# Minibinder design review: an Actinomycetes helix-turn-helix protein

The starting design is a 94-residue minibinder that rests its third and fourth helices on a mostly loop-built surface of its target, a helix-turn-helix domain-containing protein from Actinomycetes. All structures and binding effects here are computed, not measured.

Target sequence: MPDRATPHISPASSKETSVDSLTASWYTTEEVAQLLKRDPSTLRRWRTARPPQGPPFVQLSQRAVMYSALDLQQWLASRRIDPAQAA

Starting design: SPAEYDRYAEIIGDAARRYLRERPGGSRRTRRLFQRVGRRLRRLIRRAPGRISPETVELLYSLYRSAMERPDKQAERQLDVIEDAIDALERALQ

Computed backbone of the complex, before any changes:
Amino acid sequence: MPDRATPHISPASSKETSVDSLTASWYTTEEVAQLLKRDPSTLRRWRTARPPQGPPFVQLSQRAVMYSALDLQQWLASRRIDPAQAA
Amino acid sequence: SPAEYDRYAEIIGDAARRYLRERPGGSRRTRRLFQRVGRRLRRLIRRAPGRISPETVELLYSLYRSAMERPDKQAERQLDVIEDAIDALERALQ
């Protein structure tokens, strides 16, 4: 049974990565914003909030920030709410 | 130790050569960017002992290596962040 369901549908994986398939070890602010469906300015605001909010990040310099896949996964997991169990 | 920094400079150079050998279909722009960033990292690391922590050097190597596993556009974005870090660290070394 040949599967030809996706001859013209390029995987969007090269454009955006879903949070369920984090394929890179590190992500930029813009990439994390795309993953969370937020504006990059929101992540910048989160980092400078008091206290800081959002996923943990590594600051190499004022402008050089990266997010690890591990930190993203753990942060997302901590925010998971299962309505069937929370009820 | 100075030997640990020399090792990171060496493995960055090796990683760059391996990337260029094993990714012949990658864009010329991306390949040139990896070459440039690799050279800048090695130069920075040679001046790092006593000035930049080994943990920072290890992180820069990890970021450089992981960029090699990404598609060209994403790799270039990550390399841009690495160059921002290099710029800042070079300024601190002045």

On binder helix 3, Leu59 and Leu63 cover a hydrophobic patch formed by target Trp26, Leu60 and Met66, while Ser62 hydrogen-bonds to the tryptophan. Helix 4 adds Gln78, Val81 and Ala85 across target Met66, Ala64 and Leu60. From the connecting loop, binder Arg70 forms a salt bridge with target Glu31. Each step modifies the parent sequence, meaning the best design so far.

## Step 1

By the model's reckoning, changing Gln78 to Lys and Asp84 to Asn gives a far weaker binder. In the parent sequence, Gln78 lies against target Met66 and Asp84 grazes target Ser61, Arg63 and Ala64. The variant cannot be placed reliably, perhaps because a charged lysine suits the methionine's surroundings poorly.

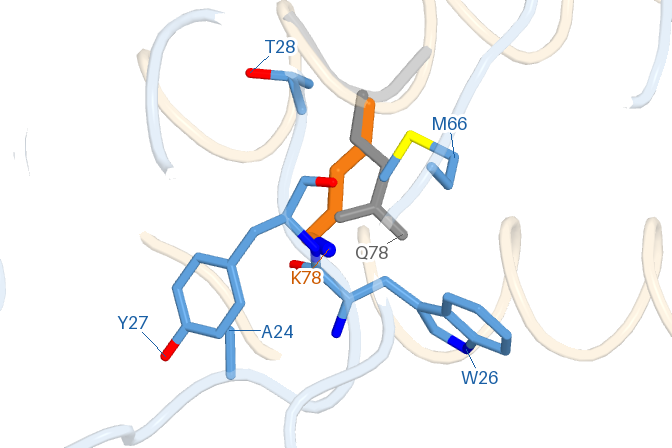
Binder Gln78 to Lys near target Trp26 and Met66, overlaid on the earlier pose, with the old side chain gray, the new orange and target residues blue. In every panel, a dashed line is a polar contact in that particular model; the description keeps to bonds found in a majority of the models.

## Step 2

Substituting Arg77 to Phe, Gln78 to Lys and Ala88 to Pro in the binder is expected to lower affinity sharply. Of the original residues, only Gln78 makes substantial contact, and the variant has no dependable pose. Lys78 is again a suspect, but proline could also disrupt the backbone hydrogen bonding of helix 4.

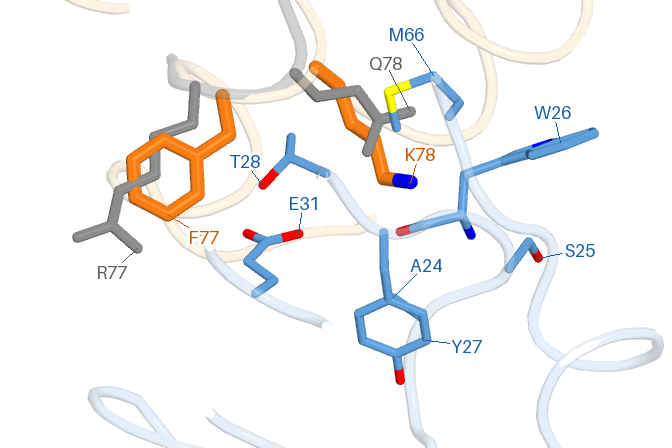
Binder Gln78 to Lys and Arg77 to Phe, overlaid on the earlier pose near target Thr28, Glu31 and Met66.

## Step 3

Consider Leu59 to Phe with Leu63 to Ile. The pair hurts predicted binding. Binder Phe59 adds target Val58 and Met66 to its Trp26 and Leu60 contacts, while Ile63 keeps the leucine's partners. The pose shifts and binder Gln78 gains hydrogen bonds, so the contacts alone do not explain the loss.

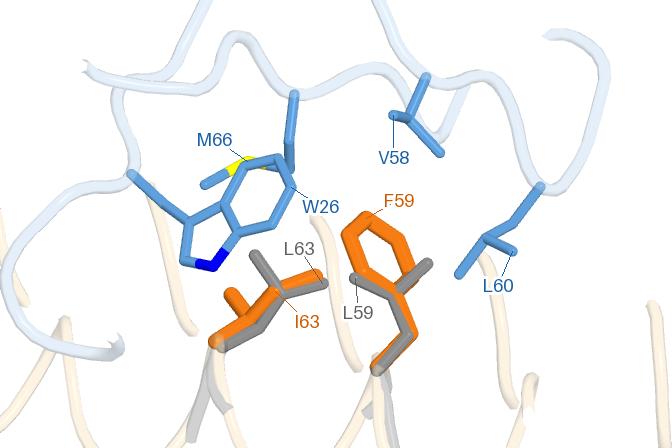
Binder Leu59 to Phe and Leu63 to Ile beside target Trp26, Val58, Leu60 and Met66.

## Step 4

The variant with Leu59 to Tyr and Arg70 to Tyr is modelled as a much weaker binder. No convincing complex emerges. Tyrosine cannot reproduce the salt bridge from binder Arg70 to target Glu31, and at position 59 it brings bulk and a hydroxyl to a hydrophobic patch. Either could be responsible.

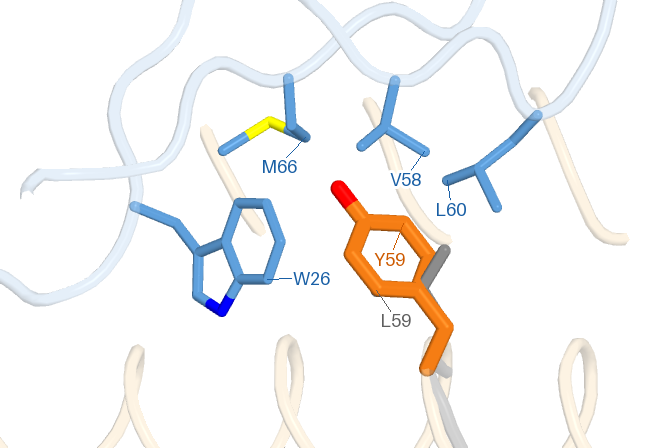
Binder Leu59 to Tyr, overlaid on the earlier pose near target Trp26 and Leu60.

## Step 5

Changing Leu63 to Met and Glu69 to Gln in the binder is expected to raise affinity, and this becomes the parent sequence. Met63 retains target Trp26 and Met66 and also reaches target Leu60, suggesting that a flexible, unbranched chain fits this patch. Position 69 has no stable contact before or after, though its contribution is not tested separately.

As the pose shifts, binder Ser66 gains a hydrogen bond to the target's Trp26 backbone, Arg70 meets target Tyr27, and Leu59 leaves target Leu60.

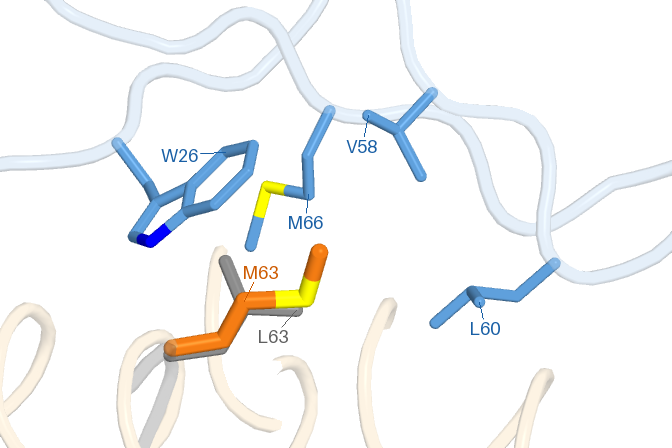
Binder Leu63 to Met beside target Trp26, Leu60 and Met66.

## Step 6

Next come Ser66 to Ile and Arg77 to Tyr. They weaken computed binding. Binder Ile66 touches target Thr28 but cannot make serine's hydrogen bond to the Trp26 backbone. Tyr77 gives up the salt bridge that arginine now makes with target Glu30. The binder moves, and its Ser62 and Met63 both lose target Trp26, which probably outweighs new contacts earlier in helix 3.

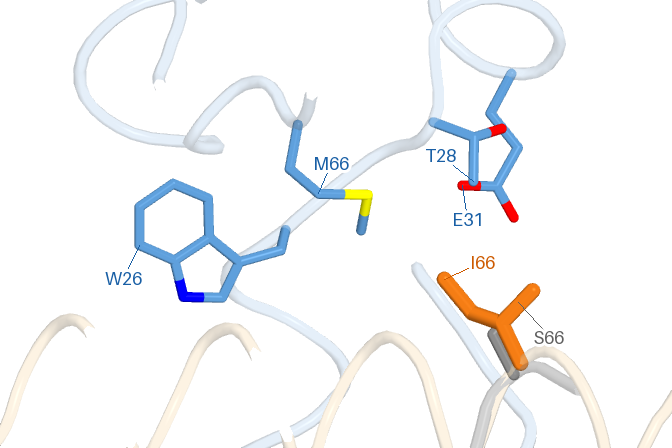
Binder Ser66 to Ile near target Trp26 and Thr28.

## Step 7

By the model's estimate, Arg77 to Glu with Gln78 to Glu makes a far weaker binder. In the parent sequence, Arg77 pairs with target Glu30, and Gln78 hydrogen-bonds to target Glu31 and the Trp26 backbone. The variant finds no reliable placement, plausibly because its new carboxylates repel those target glutamates.

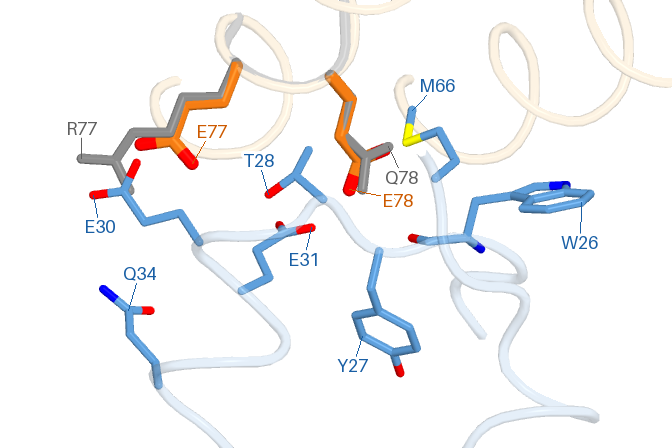
Binder Arg77 to Glu and Gln78 to Glu, overlaid on the earlier pose near target Glu30 and Glu31.

## Step 8

Substituting Ser62 to Tyr and Gln69 to Ser in the binder is expected to reduce affinity greatly. Ser62 hydrogen-bonds to target Trp26, whereas tyrosine only brushes it and Ala24. Position 69 remains out of steady contact. The pose shifts and binder Gln78 loses its bond to target Glu31, suggesting that the ring is too large for serine's place.

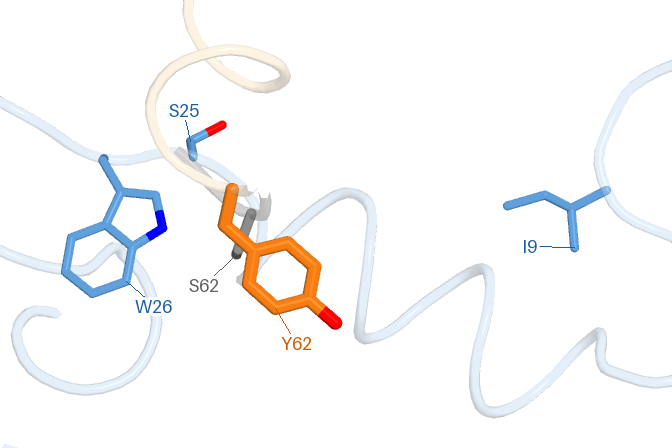
Binder Ser62 to Tyr near target Ile9, Ser25 and Trp26.

## Step 9

Take Ala85 to Phe and Ala88 to Leu. Together they hurt predicted binding badly. Binder Phe85 extends beyond target Leu60 to Val58, Ala64 and Val65, and Leu88 also settles on that leucine. However, the pose changes and binder Met63 loses the same residue. The added bulk may displace a better-fitting arrangement.

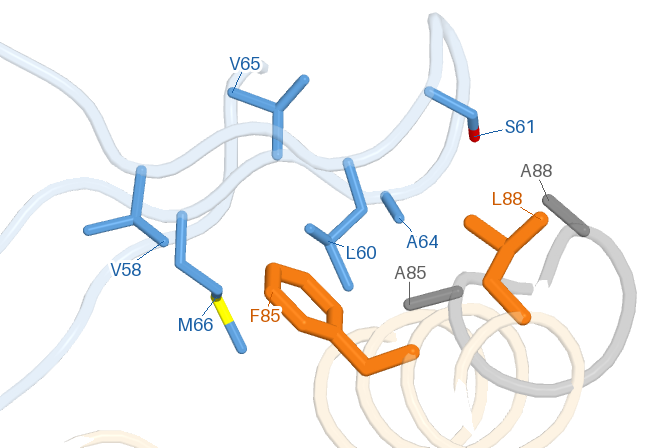
Binder Ala85 to Phe and Ala88 to Leu beside target Val58, Leu60, Ala64 and Val65.

## Step 10

The variant carrying Glu58 to Met, Leu59 to Lys and Arg70 to Ser is computed to bind far more weakly. Its position on the target is uncertain. Binder Glu58 has no lasting contact to lose, but Leu59 rests on target Trp26 and Arg70 engages target Tyr27 and Glu31. Charging the hydrophobic contact and removing the salt bridge are both likely costs.

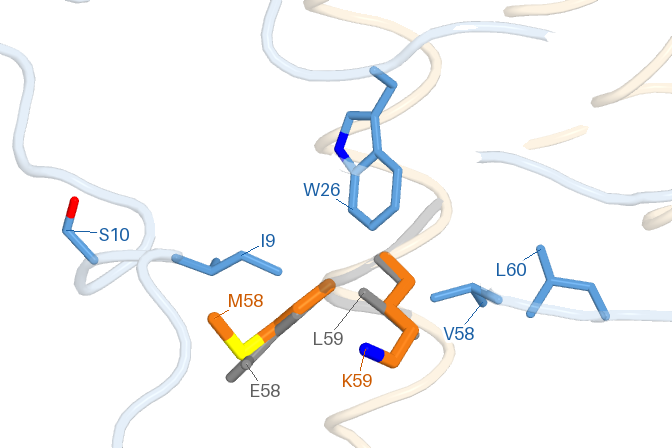
Binder Leu59 to Lys and Glu58 to Met, overlaid on the earlier pose near target Trp26, Val58 and Leu60.

## Step 11

Changing Tyr8 to Arg, Thr56 to Val and Glu58 to Arg in the binder is expected to leave affinity about the same. Positions 8 and 58 stay clear of steady contact, and either residue at 56 only skims target Leu60, which probably explains the tolerance. The parent sequence is retained.

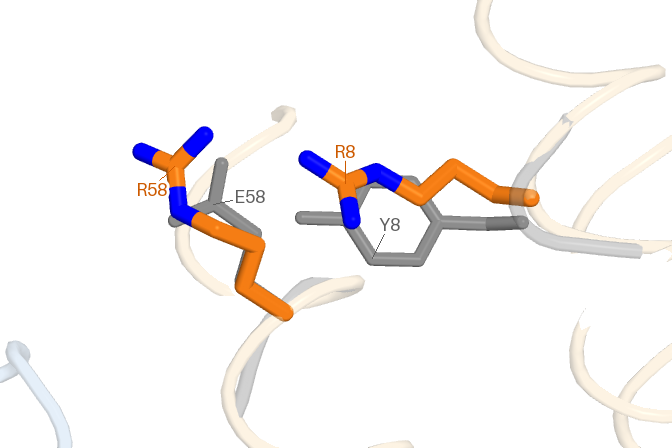
Binder Glu58 to Arg and Tyr8 to Arg, with no target residue near enough to show.

## Step 12

Now consider Gly26 to Ala, Tyr61 to Arg and Gln78 to His. They help predicted binding and are carried forward. In a shifted pose, binder His78 keeps glutamine's contacts with target Thr28 and Met66 and its hydrogen bond to Glu31. It loses the bond to the target's Trp26 backbone but now also lies against Glu31.

A polar ring may suit this boundary between hydrophobic and acidic surface. Binder positions 26 and 61 make no stable target contact, yet could contribute through the fold or overall charge.

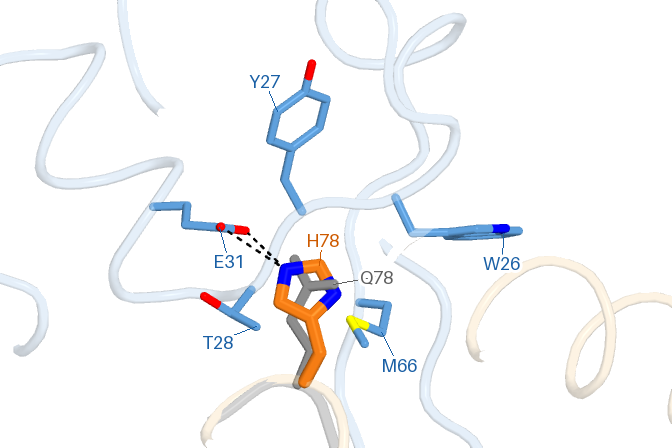
Binder Gln78 to His beside target Thr28, Glu31 and Met66.

## Step 13

By the model's reckoning, Ser62 to Leu with Met63 to Ala yields a much weaker binder. Leu62 trades the hydrogen bond to target Trp26 for contact with Thr23, and Ala63 scarcely reaches the patch that methionine fills. Binder Leu59 picks up target Val58 and Leu60, apparently too little to compensate.

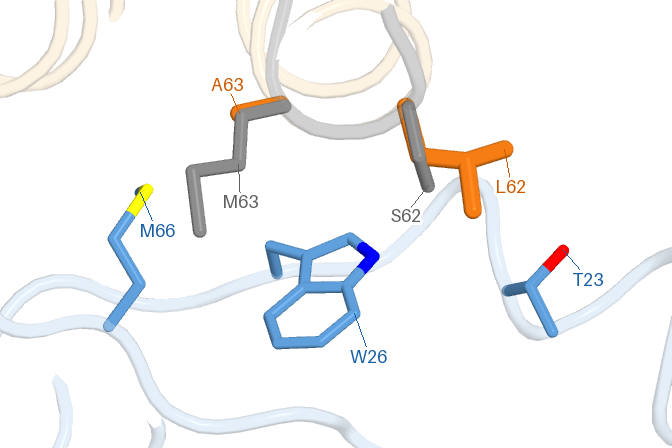
Binder Met63 to Ala and Ser62 to Leu near target Thr23, Trp26 and Met66.

## Step 14

Substituting Ser66 to Asn and Val81 to Ile in the binder is expected to increase affinity, and both enter the parent sequence. The Asn66 amide hydrogen-bonds to the backbone of target Ser25 as well as Trp26. Ile81, one carbon larger than valine, keeps target Ala64 and Met66 and adds Thr28. Both extend existing interactions, so either or both may provide the gain.

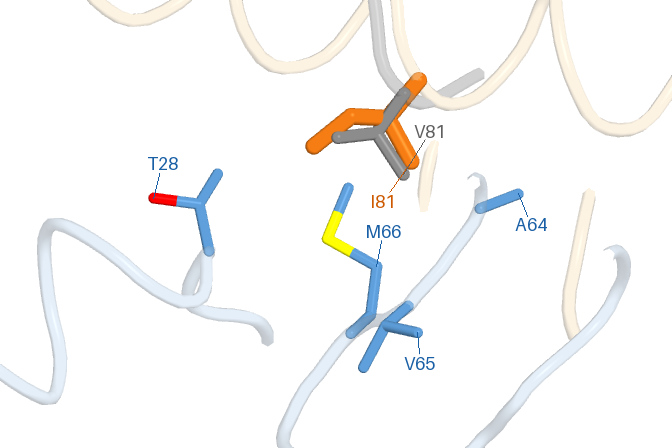
Binder Val81 to Ile beside target Thr28, Ala64 and Met66.

## Step 15

Turn to Arg77 to Ile and Asp84 to Asn. They leave predicted binding essentially unchanged and are not kept. The binder loses salt bridges to target Glu30 and Arg63, although Asn84 rests against that arginine and hydrogen-bonds to its backbone. Either the new contacts compensate or these bridges contribute little.

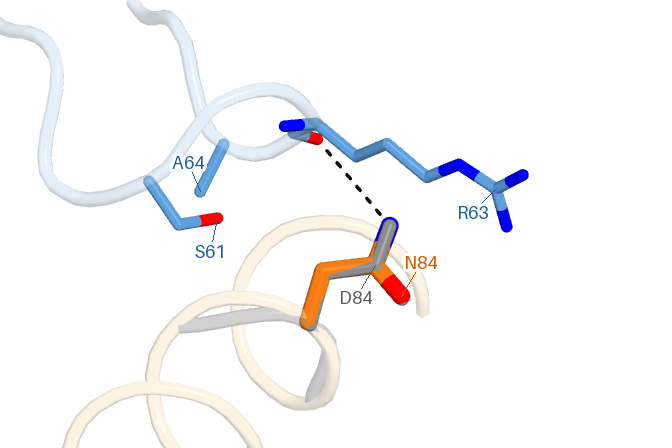
Binder Asp84 to Asn near target Ser61, Arg63 and Ala64.

## Step 16

The variant returning Asn66 to Ser, His78 to Gln and Ile81 to Val is modelled as a weaker binder than the parent sequence. The bond to the target's Ser25 backbone disappears, as does packing on target Thr28 from positions 78 and 81. Gln78 regains its bond to the target's Trp26 backbone, seemingly without making up the difference. This supports Asn66, His78 and Ile81 as a group.

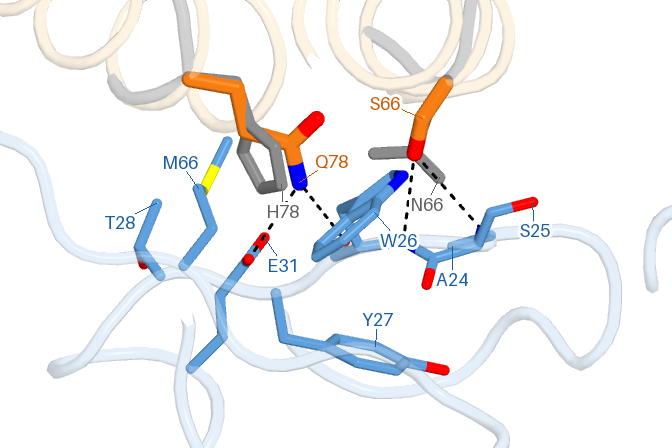
Binder His78 to Gln and Asn66 to Ser near target Ser25, Trp26, Thr28 and Glu31.

## Step 17

Changing Leu60 to Met and Ile81 to Val in the binder is expected to lower affinity. Binder Leu60 sits against the target's own Leu60, which methionine only grazes. Val81 loses target Thr28, and binder Asn66 loses its bond to the target's Ser25 backbone. Looser packing at either substituted site could account for the decline.

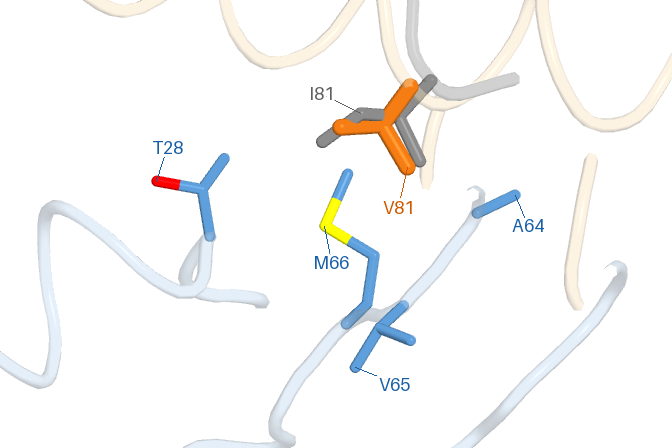
Binder Ile81 to Val beside target Thr28, Ala64 and Met66.

## What this target wants

The best design comes from step 14. It has a confidently modelled interface and is predicted to bind far better than the start. It carries Gly26 to Ala, Tyr61 to Arg, Leu63 to Met, Ser66 to Asn, Glu69 to Gln, Gln78 to His and Val81 to Ile.

Final design: SPAEYDRYAEIIGDAARRYLRERPGASRRTRRLFQRVGRRLRRLIRRAPGRISPETVELLRSMYRNAMQRPDKQAERHLDIIEDAIDALERALQ

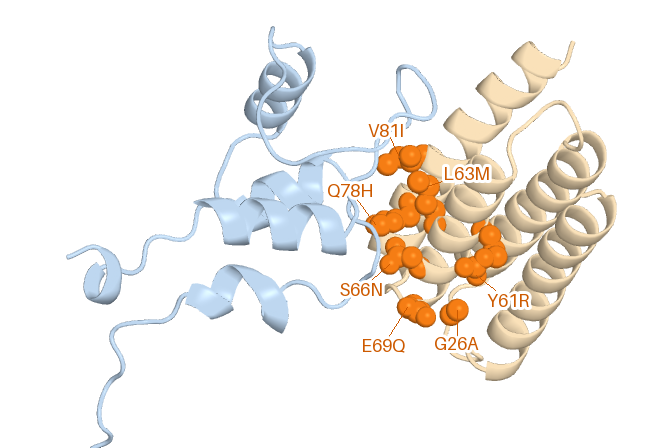
The final complex, with the target pale blue, the binder pale orange and side chains that differ from the start as orange spheres.

The predictions favor aliphatic cover for target Trp26, Leu60 and Met66: binder leucines at 59 and 60, a flexible methionine at 63, isoleucine at 81 and a small alanine at 85. Around this core they favor compact hydrogen-bonding residues, with Ser62 at target Trp26, Asn66 along the target's Ser25 and Trp26 backbone, and His78 joining the positively charged Arg70 at target Glu31. The salt bridges from binder positions 77 and 84 appear more negotiable.

Because every step combines substitutions, these preferences are inferences. The modelled results argue against aromatic or charged residues at binder position 59, bulk at 62 or 85, a shortened side chain at 63, lysine at 78, and acids facing target Glu30 and Glu31. They favor modest extensions that preserve the hold on target Trp26 over large side chains that simply touch more surface.